Target, the ligand-binding domain of chicken ephrin type-B receptor 5: EEILLDTTGETSEIGWTSHPPDGWEEVSVRDDKERQIRTFQVCNMDEPGQNNWLRTHFIERRGAHRVHVRLHFSVRDCASMRTVASTCKETFTLYYHQSDVDIASQELPEWHEGPWTKVDTIAADESFSQVDRTGKVVRMNVKVRSFGPLTKHGFYLAFQDSGACMSLVAVQVFFYKCPAVVK

Starting nanobody, numbered sequentially along the chain: DVQLVESGGGLVQPGGSLRLSCVASGFTLSNAWMGWVRQAPGKGLEWVSEILGKSITAYADSVKGRFAISRDNAKNTLYLQMNRLKPEDTAVYYCARGENFFFGLDYAGQGTQVTVSS

In silico complex, binder last:
């Protein structure tokens, strides 16, 4: 009901932090109405040992106790691609980290599971490599996850890739305000 | 400002080989999802091959094992090596940039004709 973050409204660089820098990449794409939108892509599955993190800017909680994250994404099907690496993945993992102040830097929060709280490992309902007869991508996945209770001033989201080929097309973060009890 | 120019097509006998080239300008090819599509006479576009990330490739079943996609980042050029050509490979071949899974072809050039016949 109330929006905390929505990447679909951005017409310029969003500027989230990638670690390592050659993992997730911000890429401008066109939607089905020829409008440009900002996406994040990663496709390093031909190299072993992938551990690619993407972290949002600090997101103020604004009174939210439980936050919902809607993710629009696509993932290439491992069976349909040729690569020398044997560790292809069709999932990614969503984390959050609460903080009372914006502490983010190149080193903080650290890029491992320690400071991050896992929300879920997210998979496509189907792993699609199918391109339609004109070369168009056939389907986008939409998943919603939530987390809480939140008690600090704000939080970060992070996305971890361990060897997928995927595009994160939209990230929408929102919460529902509780109606005031009139009694 | 973005341009793709295909070349290398021609007439070839069944079993023959051709290498198509696509020179890109107005963007860095190594940062893009690139591919080849083709259009046979009287038919719609058919996806043929893509190169993703640094070296990941994908192929339509009808060309798998016969065609190889590659790129030369120094020349900003995409290639399609076509071997053991069949009459059903006859088509205009287009180089295309796919910007993401959802939006299909963002740009395509004029195409290059490949004709496979005795």
């Amino acid at each position: 009901e109330e929006i905390l973050l929505d990447t679909t409204g951005e017409t310029s660089e969003i500027g989230w932090t990638s670690h390592p820098p050659d993992g997730w990449e911000e890429v401008s794409v066109r939607d089905d109405k020829e409008r440009q939108i900002r996406t994040f892509q990663v496709c390093n599955m031909d190299e072993p040992g992938q551990n690619n993190w993407l972290r949002t800017h600090f997101i103020e909680r604004r009174g939210a106790h439980r936050v919902h994250v809607r993710l629009h994404f696509s993932v290439r099907d491992c069976a349909s691609m040729r690569t020398v690496a044997s560790t292809c993945k069709e999932t990614f993992t969503l984390y959050y980290h609460q903080s009372d102040v914006d502490i983010a830097s190149q080193e903080l929060p650290e890029w491992h599971e320690g400071p991050w709280t896992k929300v879920d490992t997210i998979a496509a309902d189907e792993s699609f490599s199918q391109v339609d007869r004109t070369g168009k991508v056939v389907r986008m996945n939409v998943k919603v996850r939530s987390f809480g209770p939140l008690t600090k001033h704000g939080f970060y989201l992070a996305f971890q890739d361990s060897g997928a080929c995927m595009s994160l097309v939209a990230v929408q973060v929102f919460f529902y305000k509780c109606p005031a009890v009139v009694k | 400002d973005v341009q793709l120019v295909e070349s290398g097509g021609g007439l070839v006998q069944p079993g023959g080989s051709l290498r198509l080239s696509c020179v890109a300008s107005g963007f860095t090819l190594s940062n893009a999802w690139m591919g080849w599509v083709r259009q046979a006479p009287g038919k719609g576009l058919e996806w043929v091959s893509e190169i993703l990330g640094k070296s990941i490739t994908a192929y339509a079943d009808s060309v798998k094992g016969r065609f190889a996609i590659s790129r030369d980042n120094a020349k900003n050029t995409l290639y399609l090596q076509m071997n053991r050509l069949k009459p059903e490979d006859t088509a205009v071949y287009y180089c295309a940039r796919g910007e993401n899974f959802f939006f299909g072809l963002d740009y395509a050039g004029q195409g290059t004709q490949v004709t496979v016949s005795s």

All structures and changes in binding described here were computed, not measured.

## Round 1: Two leucines

The nanobody first received Leu52→Gln + Leu105→His. Leu52 had grazed target Cys43, Arg76, Met81 and Cys165, and Leu105 target Thr134. The variant ranked lower, leaving the starting design as the current lead. No reliable arrangement of the complex emerged, so contacts could not explain the loss.

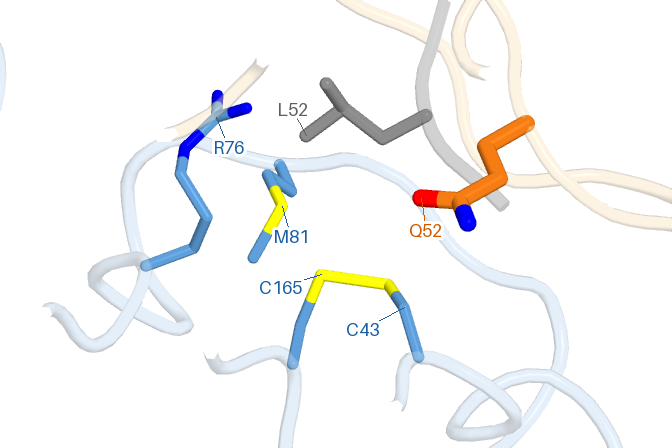
Leu52→Gln, with the old side chain in gray, the new one in orange, and target Cys43, Arg76, Met81 and Cys165 in blue. Here and below, any dashes link polar atoms that lie close in one sampled model; the description keeps to bonds found in a majority of the models.

## Round 2: A shorter acid

Glu50→Asp + Gly53→Asn altered a salt-bridge partner of target Arg76 and a glycine with no lasting contact. The pair was expected to help and gave the current lead. Asp50 kept the bridge, while Asn53 found no consistent partner. Binder Ala58, Tyr59 and Lys64 gained contacts along target Ala79–Met81, although binder Phe101 stopped packing against the arginine. The shorter acid may have let the nanobody settle closer.

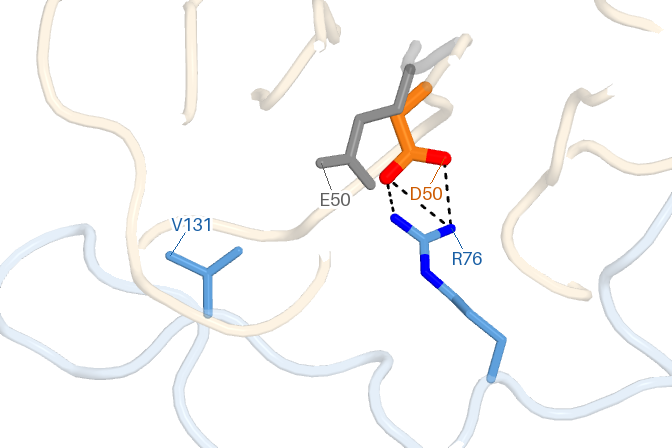
Glu50→Asp beside target Arg76 and Val131.

## Round 3: Trimming aromatic residues

Next came Trp33→Phe + Asp50→Glu + Phe101→Gly + Leu105→Ile. Trp33 had touched target Arg76 and Phe128, Asp50 had bridged to that arginine, Phe101 had covered target Gln41, Cys43 and Cys165, and Leu105 had skimmed target Gly135–Val137. The design underperformed in silico. In a shifted pose, Glu50 kept the bridge, Phe33 met target Cys43 and Ile105 bonded to target Gly135, but Gly101 only brushed target Gln41. Losing that ring possibly outweighed the gains.

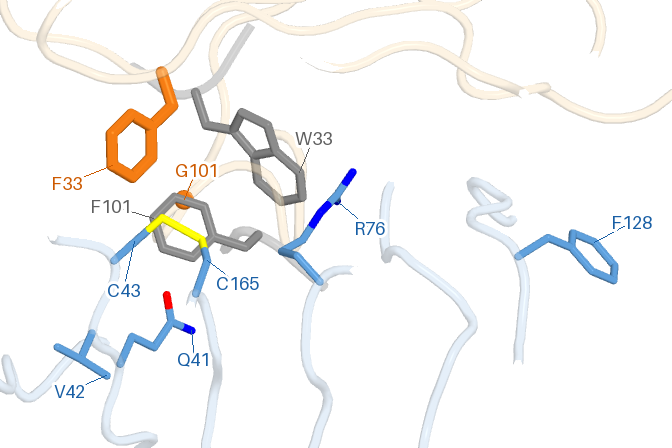
Phe101→Gly + Trp33→Phe among target Gln41, Cys43, Arg76, Phe128 and Cys165.

## Round 4: Charges in the third binding loop

The replacements were Asn100→Asp + Phe101→Arg + Phe103→Met + Leu105→Ile. Asn100 and Phe103 had shared target Val29, Phe101 had lain against target Gln41, Cys43 and Cys165, and Leu105 had been peripheral. Predicted to bind more tightly, this became the current lead. Asp100 added a hydrogen bond to target Gln41, Arg101 retained target Cys43 and a backbone bond to target Arg76, and Met103 met target Asp31. The new bond, along with fuller packing by binder Leu52, may have contributed.

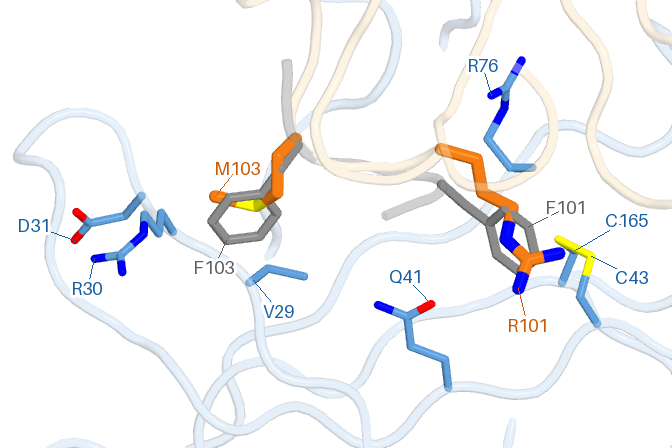
Phe101→Arg + Phe103→Met near target Val29, Asp31, Cys43 and Arg76.

## Round 5: Bulk at 56 and 58

Ile56→Arg + Ala58→Trp enlarged two neighbors of target Met81; Ile56 had also touched target Met45, Asp46, Thr83 and Val84. The result ranked far lower. Arg56 formed salt bridges with target Asp46 and Glu47, and Trp58 reached target Met45 and Arg76. The pose moved, however, and binder Leu52 lost its packing, suggesting that the added bulk displaced a better fit.

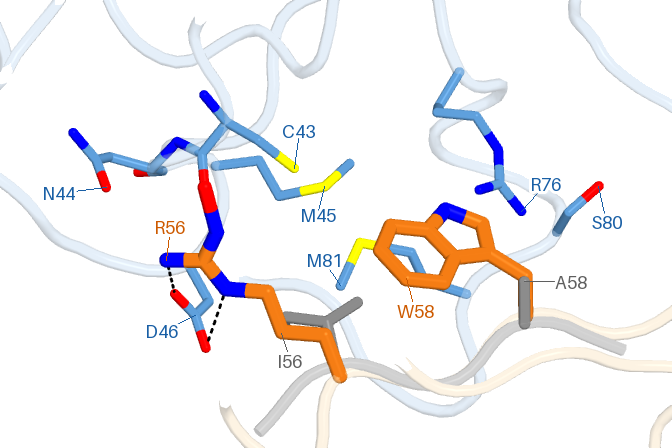
Ile56→Arg + Ala58→Trp with target Met45, Asp46, Arg76 and Met81.

## Round 6: Three charged positions

Asp50→Glu + Asp100→Leu + Arg101→Leu changed the respective partners of target Arg76, Gln41 and Cys43. Much weaker binding was predicted, and the complex could not be modelled with confidence. Leucine's side chain cannot hydrogen-bond as Asp100 did, which was one possible cause.

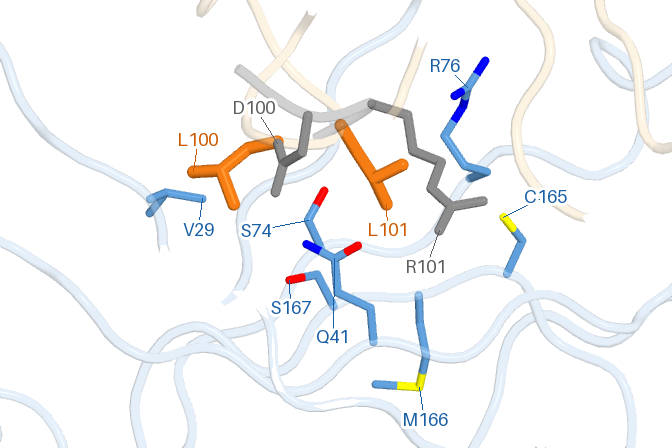
Arg101→Leu + Asp100→Leu near target Val29, Gln41, Arg76 and Cys165.

## Round 7: Added polarity

The set Leu52→Glu + Ile56→Ser + Phe102→Tyr + Ile105→Asp followed. Leu52 and Ile56 had rested on target Met45 and Met81, Phe102 had nestled among target Gln41, Ser74, Arg76 and Cys165–Ser167, and Ile105 had grazed target Gly135. The combination was expected to hurt greatly. It yielded no dependable pose, perhaps because polar groups suited the methionine patch poorly.

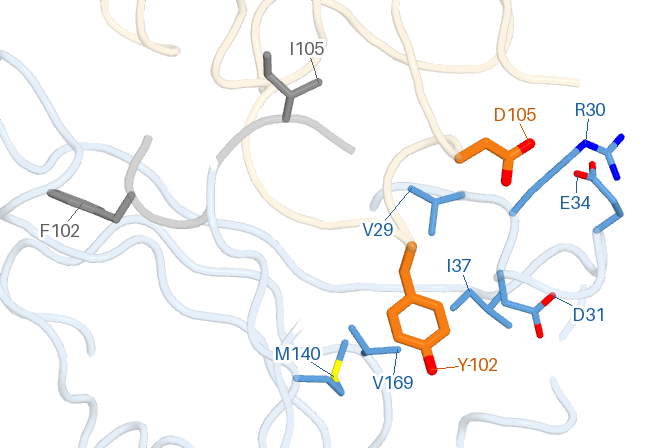
Phe102→Tyr + Ile105→Asp, with the old binder overlaid on the new pose, near target Val29, Asp31, Ile37 and Met140.

## Round 8: An amide and two aromatics

Before Ile56→Gln + Glu99→Trp + Arg101→Phe, these positions had touched the target's methionine patch, Arg30 and Cys43, respectively. The variant underperformed heavily in silico. With no trustworthy placement, the cause stayed unclear, particularly as earlier leads had accommodated Phe101.

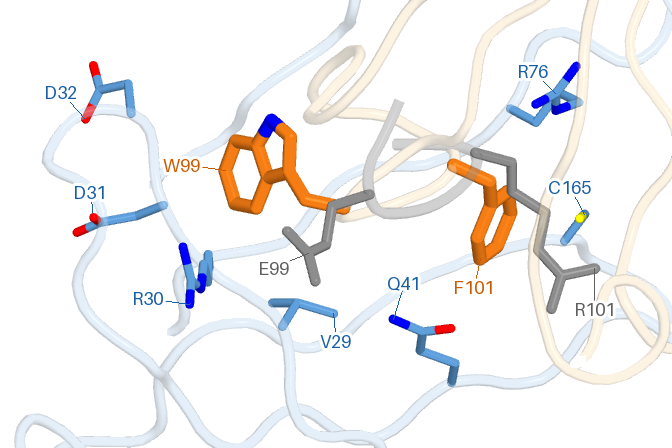
Arg101→Phe + Glu99→Trp beside target Arg30, Gln41, Arg76 and Cys165.

## Round 9: Positions 33, 54 and 56

In Trp33→Phe + Lys54→Arg + Ile56→Thr, only Ile56 had been well engaged, around target Met45, Asp46 and Met81; Trp33 had by then merely brushed target Arg76. The design outperformed the current lead in silico and replaced it. Thr56 kept both methionines, while Phe33 and Arg54 made no persistent contact. Binder Asn53 now packed against target Asp46, and binder Glu99 bonded to the backbone of target Arg30. The smaller threonine may have eased the loop's approach.

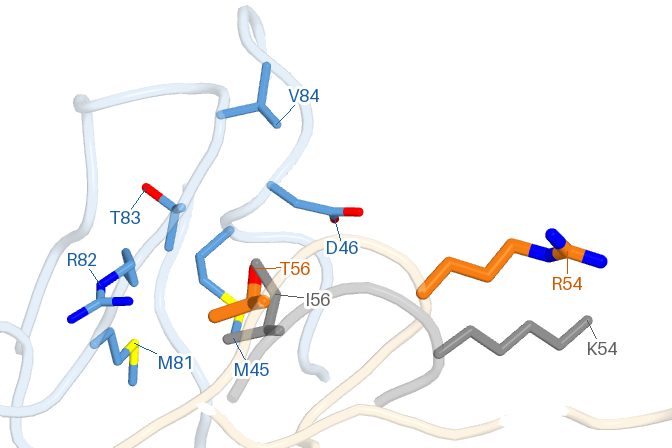
Ile56→Thr + Lys54→Arg with target Met45, Asp46 and Met81–Val84.

## Round 10: Three reversions and a leucine

Asp50→Glu + Asn53→Gly + Thr56→Ile + Asp100→Leu altered the partners of target Arg76, Asp46, the methionines and Gln41, in that order. It ranked far lower and gave no convincing complex. Removing the side-chain hydrogen bonds of Asn53 and Asp100 plausibly played a part.

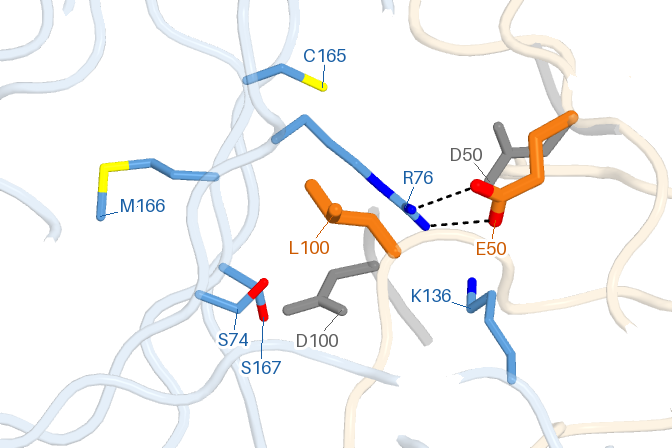
Asp100→Leu + Asp50→Glu, with the old binder overlaid on the new pose, near target Ser74, Arg76, Lys136 and Cys165.

## Round 11: Redistributed bulk

This round combined Ser55→Met + Thr56→Met + Arg101→Ala + Met103→Trp. Ser55 had hydrogen-bonded to target Asp46, and the others had touched the target's methionines, Cys43 and Val29, respectively. The variant was predicted to bind far more weakly. Met56 and Trp103 spread over more surface, but Ala101 kept only its backbone bond, and binder Leu52 left the methionines. Target Asp46 lost its bonds to binder positions 53 and 55, for which the extra packing apparently could not compensate.

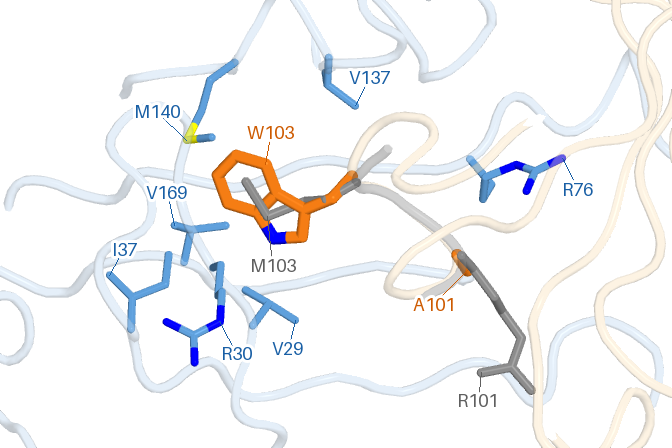
Met103→Trp + Arg101→Ala among target Val29, Ile37, Arg76, Met140 and Val169.

## Round 12: An isomer and a glycine

Leu52→Ile + Arg101→Gly changed one residue lying on target Met45 and Met81 and another on target Cys43. Together they were expected to hurt considerably. Ile52 exchanged target Met45 for Cys43 and Arg76, Gly101 retained just the backbone bond, and binder Asn53 lost its bond to target Asp46. Altered branching, a more flexible loop, or both could have been responsible.

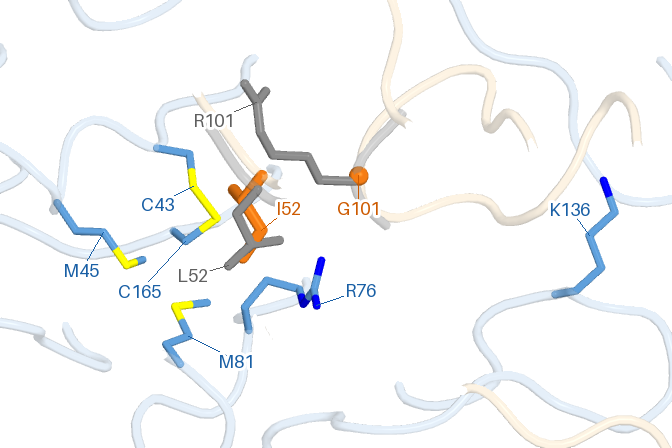
Leu52→Ile + Arg101→Gly beside target Cys43, Met45, Arg76 and Met81.

## Round 13: Exchanged polarity

Ser55→Ile + Phe102→His replaced a hydrogen-bond partner of target Asp46 and the ring set against target Ser74, Arg76 and Cys165–Ser167. The pair ranked much lower. His102 occupied a similar site and bonded to target Gln130 and the backbone of target Cys165, while Ile55 simply leaned on Asp46. Binder Asn53 disengaged from that aspartate and binder Glu99 lost its salt bridge, losses that may have outweighed the histidine's bonds.

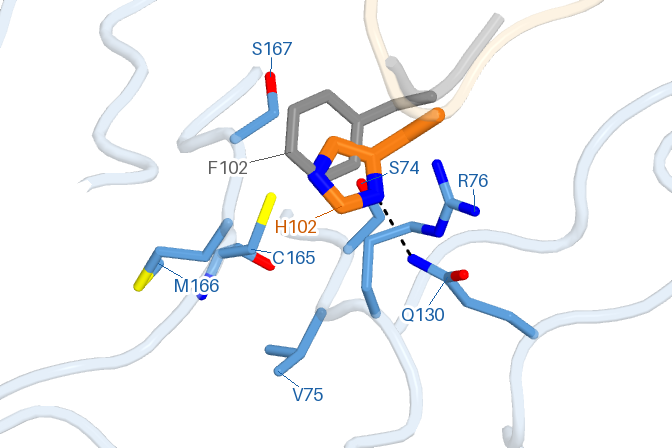
Phe102→His among target Ser74, Arg76, Gln130 and Cys165–Ser167.

## Round 14: Positions 99 and 105

Glu99→Asp + Ile105→Gln shortened the acid paired with target Arg30 and replaced a residue that had hardly reached target Thr134. The design underperformed in silico. Gln105 gained hydrogen bonds to target Arg133 and Thr134. Asp99 kept the salt bridge but not the bond to the arginine's backbone, perhaps for lack of reach, which may have contributed to the decline.

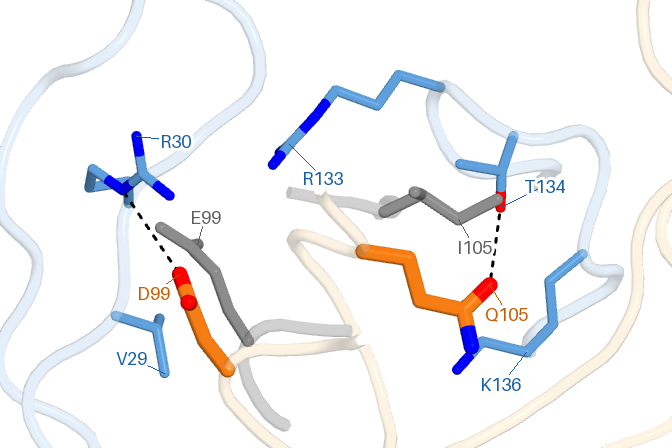
Ile105→Gln + Glu99→Asp near target Arg30, Arg133 and Thr134.

## The resulting design

The best design was that of round 9, which also carried the replacements of rounds 2 and 4: DVQLVESGGGLVQPGGSLRLSCVASGFTLSNAFMGWVRQAPGKGLEWVSDILNRSTTAYADSVKGRFAISRDNAKNTLYLQMNRLKPEDTAVYYCARGEDRFMGIDYAGQGTQVTVSS

It ranked far higher than the start, and its interface was predicted with moderate confidence.

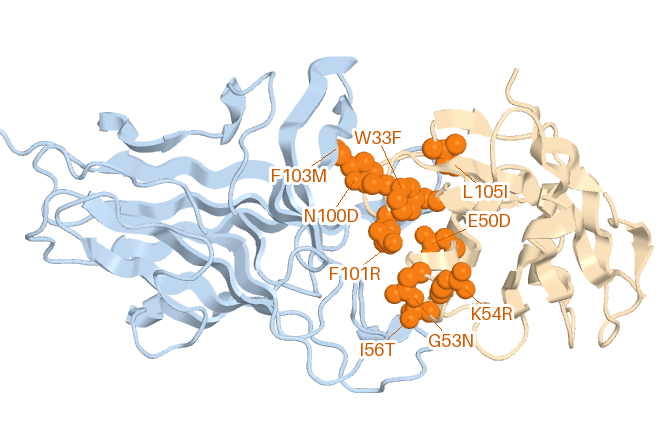
The whole final complex, with the target in pale blue, the binder in pale orange and side chains that differ from the start as orange spheres.

No replacement was tested alone, so the preferences at each position remained inferences. Around target Arg76, the predictions favored a short acid at binder position 50, arginine at 101 and a nonpolar ring at 102. Target Met45 and Met81 suited the modest side chains of binder Leu52, Thr56 and Ala58, supported by backbone bonds from binder Thr57 and Tyr59. Elsewhere the models favored polar partners: Asn53 and Ser55 for target Asp46, Glu99 for target Arg30, and Asp100 for target Gln41.

The predictions disfavored combinations that replaced Leu52, restored Glu50, crowded positions 56 and 58, shrank 101, made 102 more polar, or put hydrophobic residues at 55 or 100. New contacts, even salt bridges, often failed to offset the loss of established ones.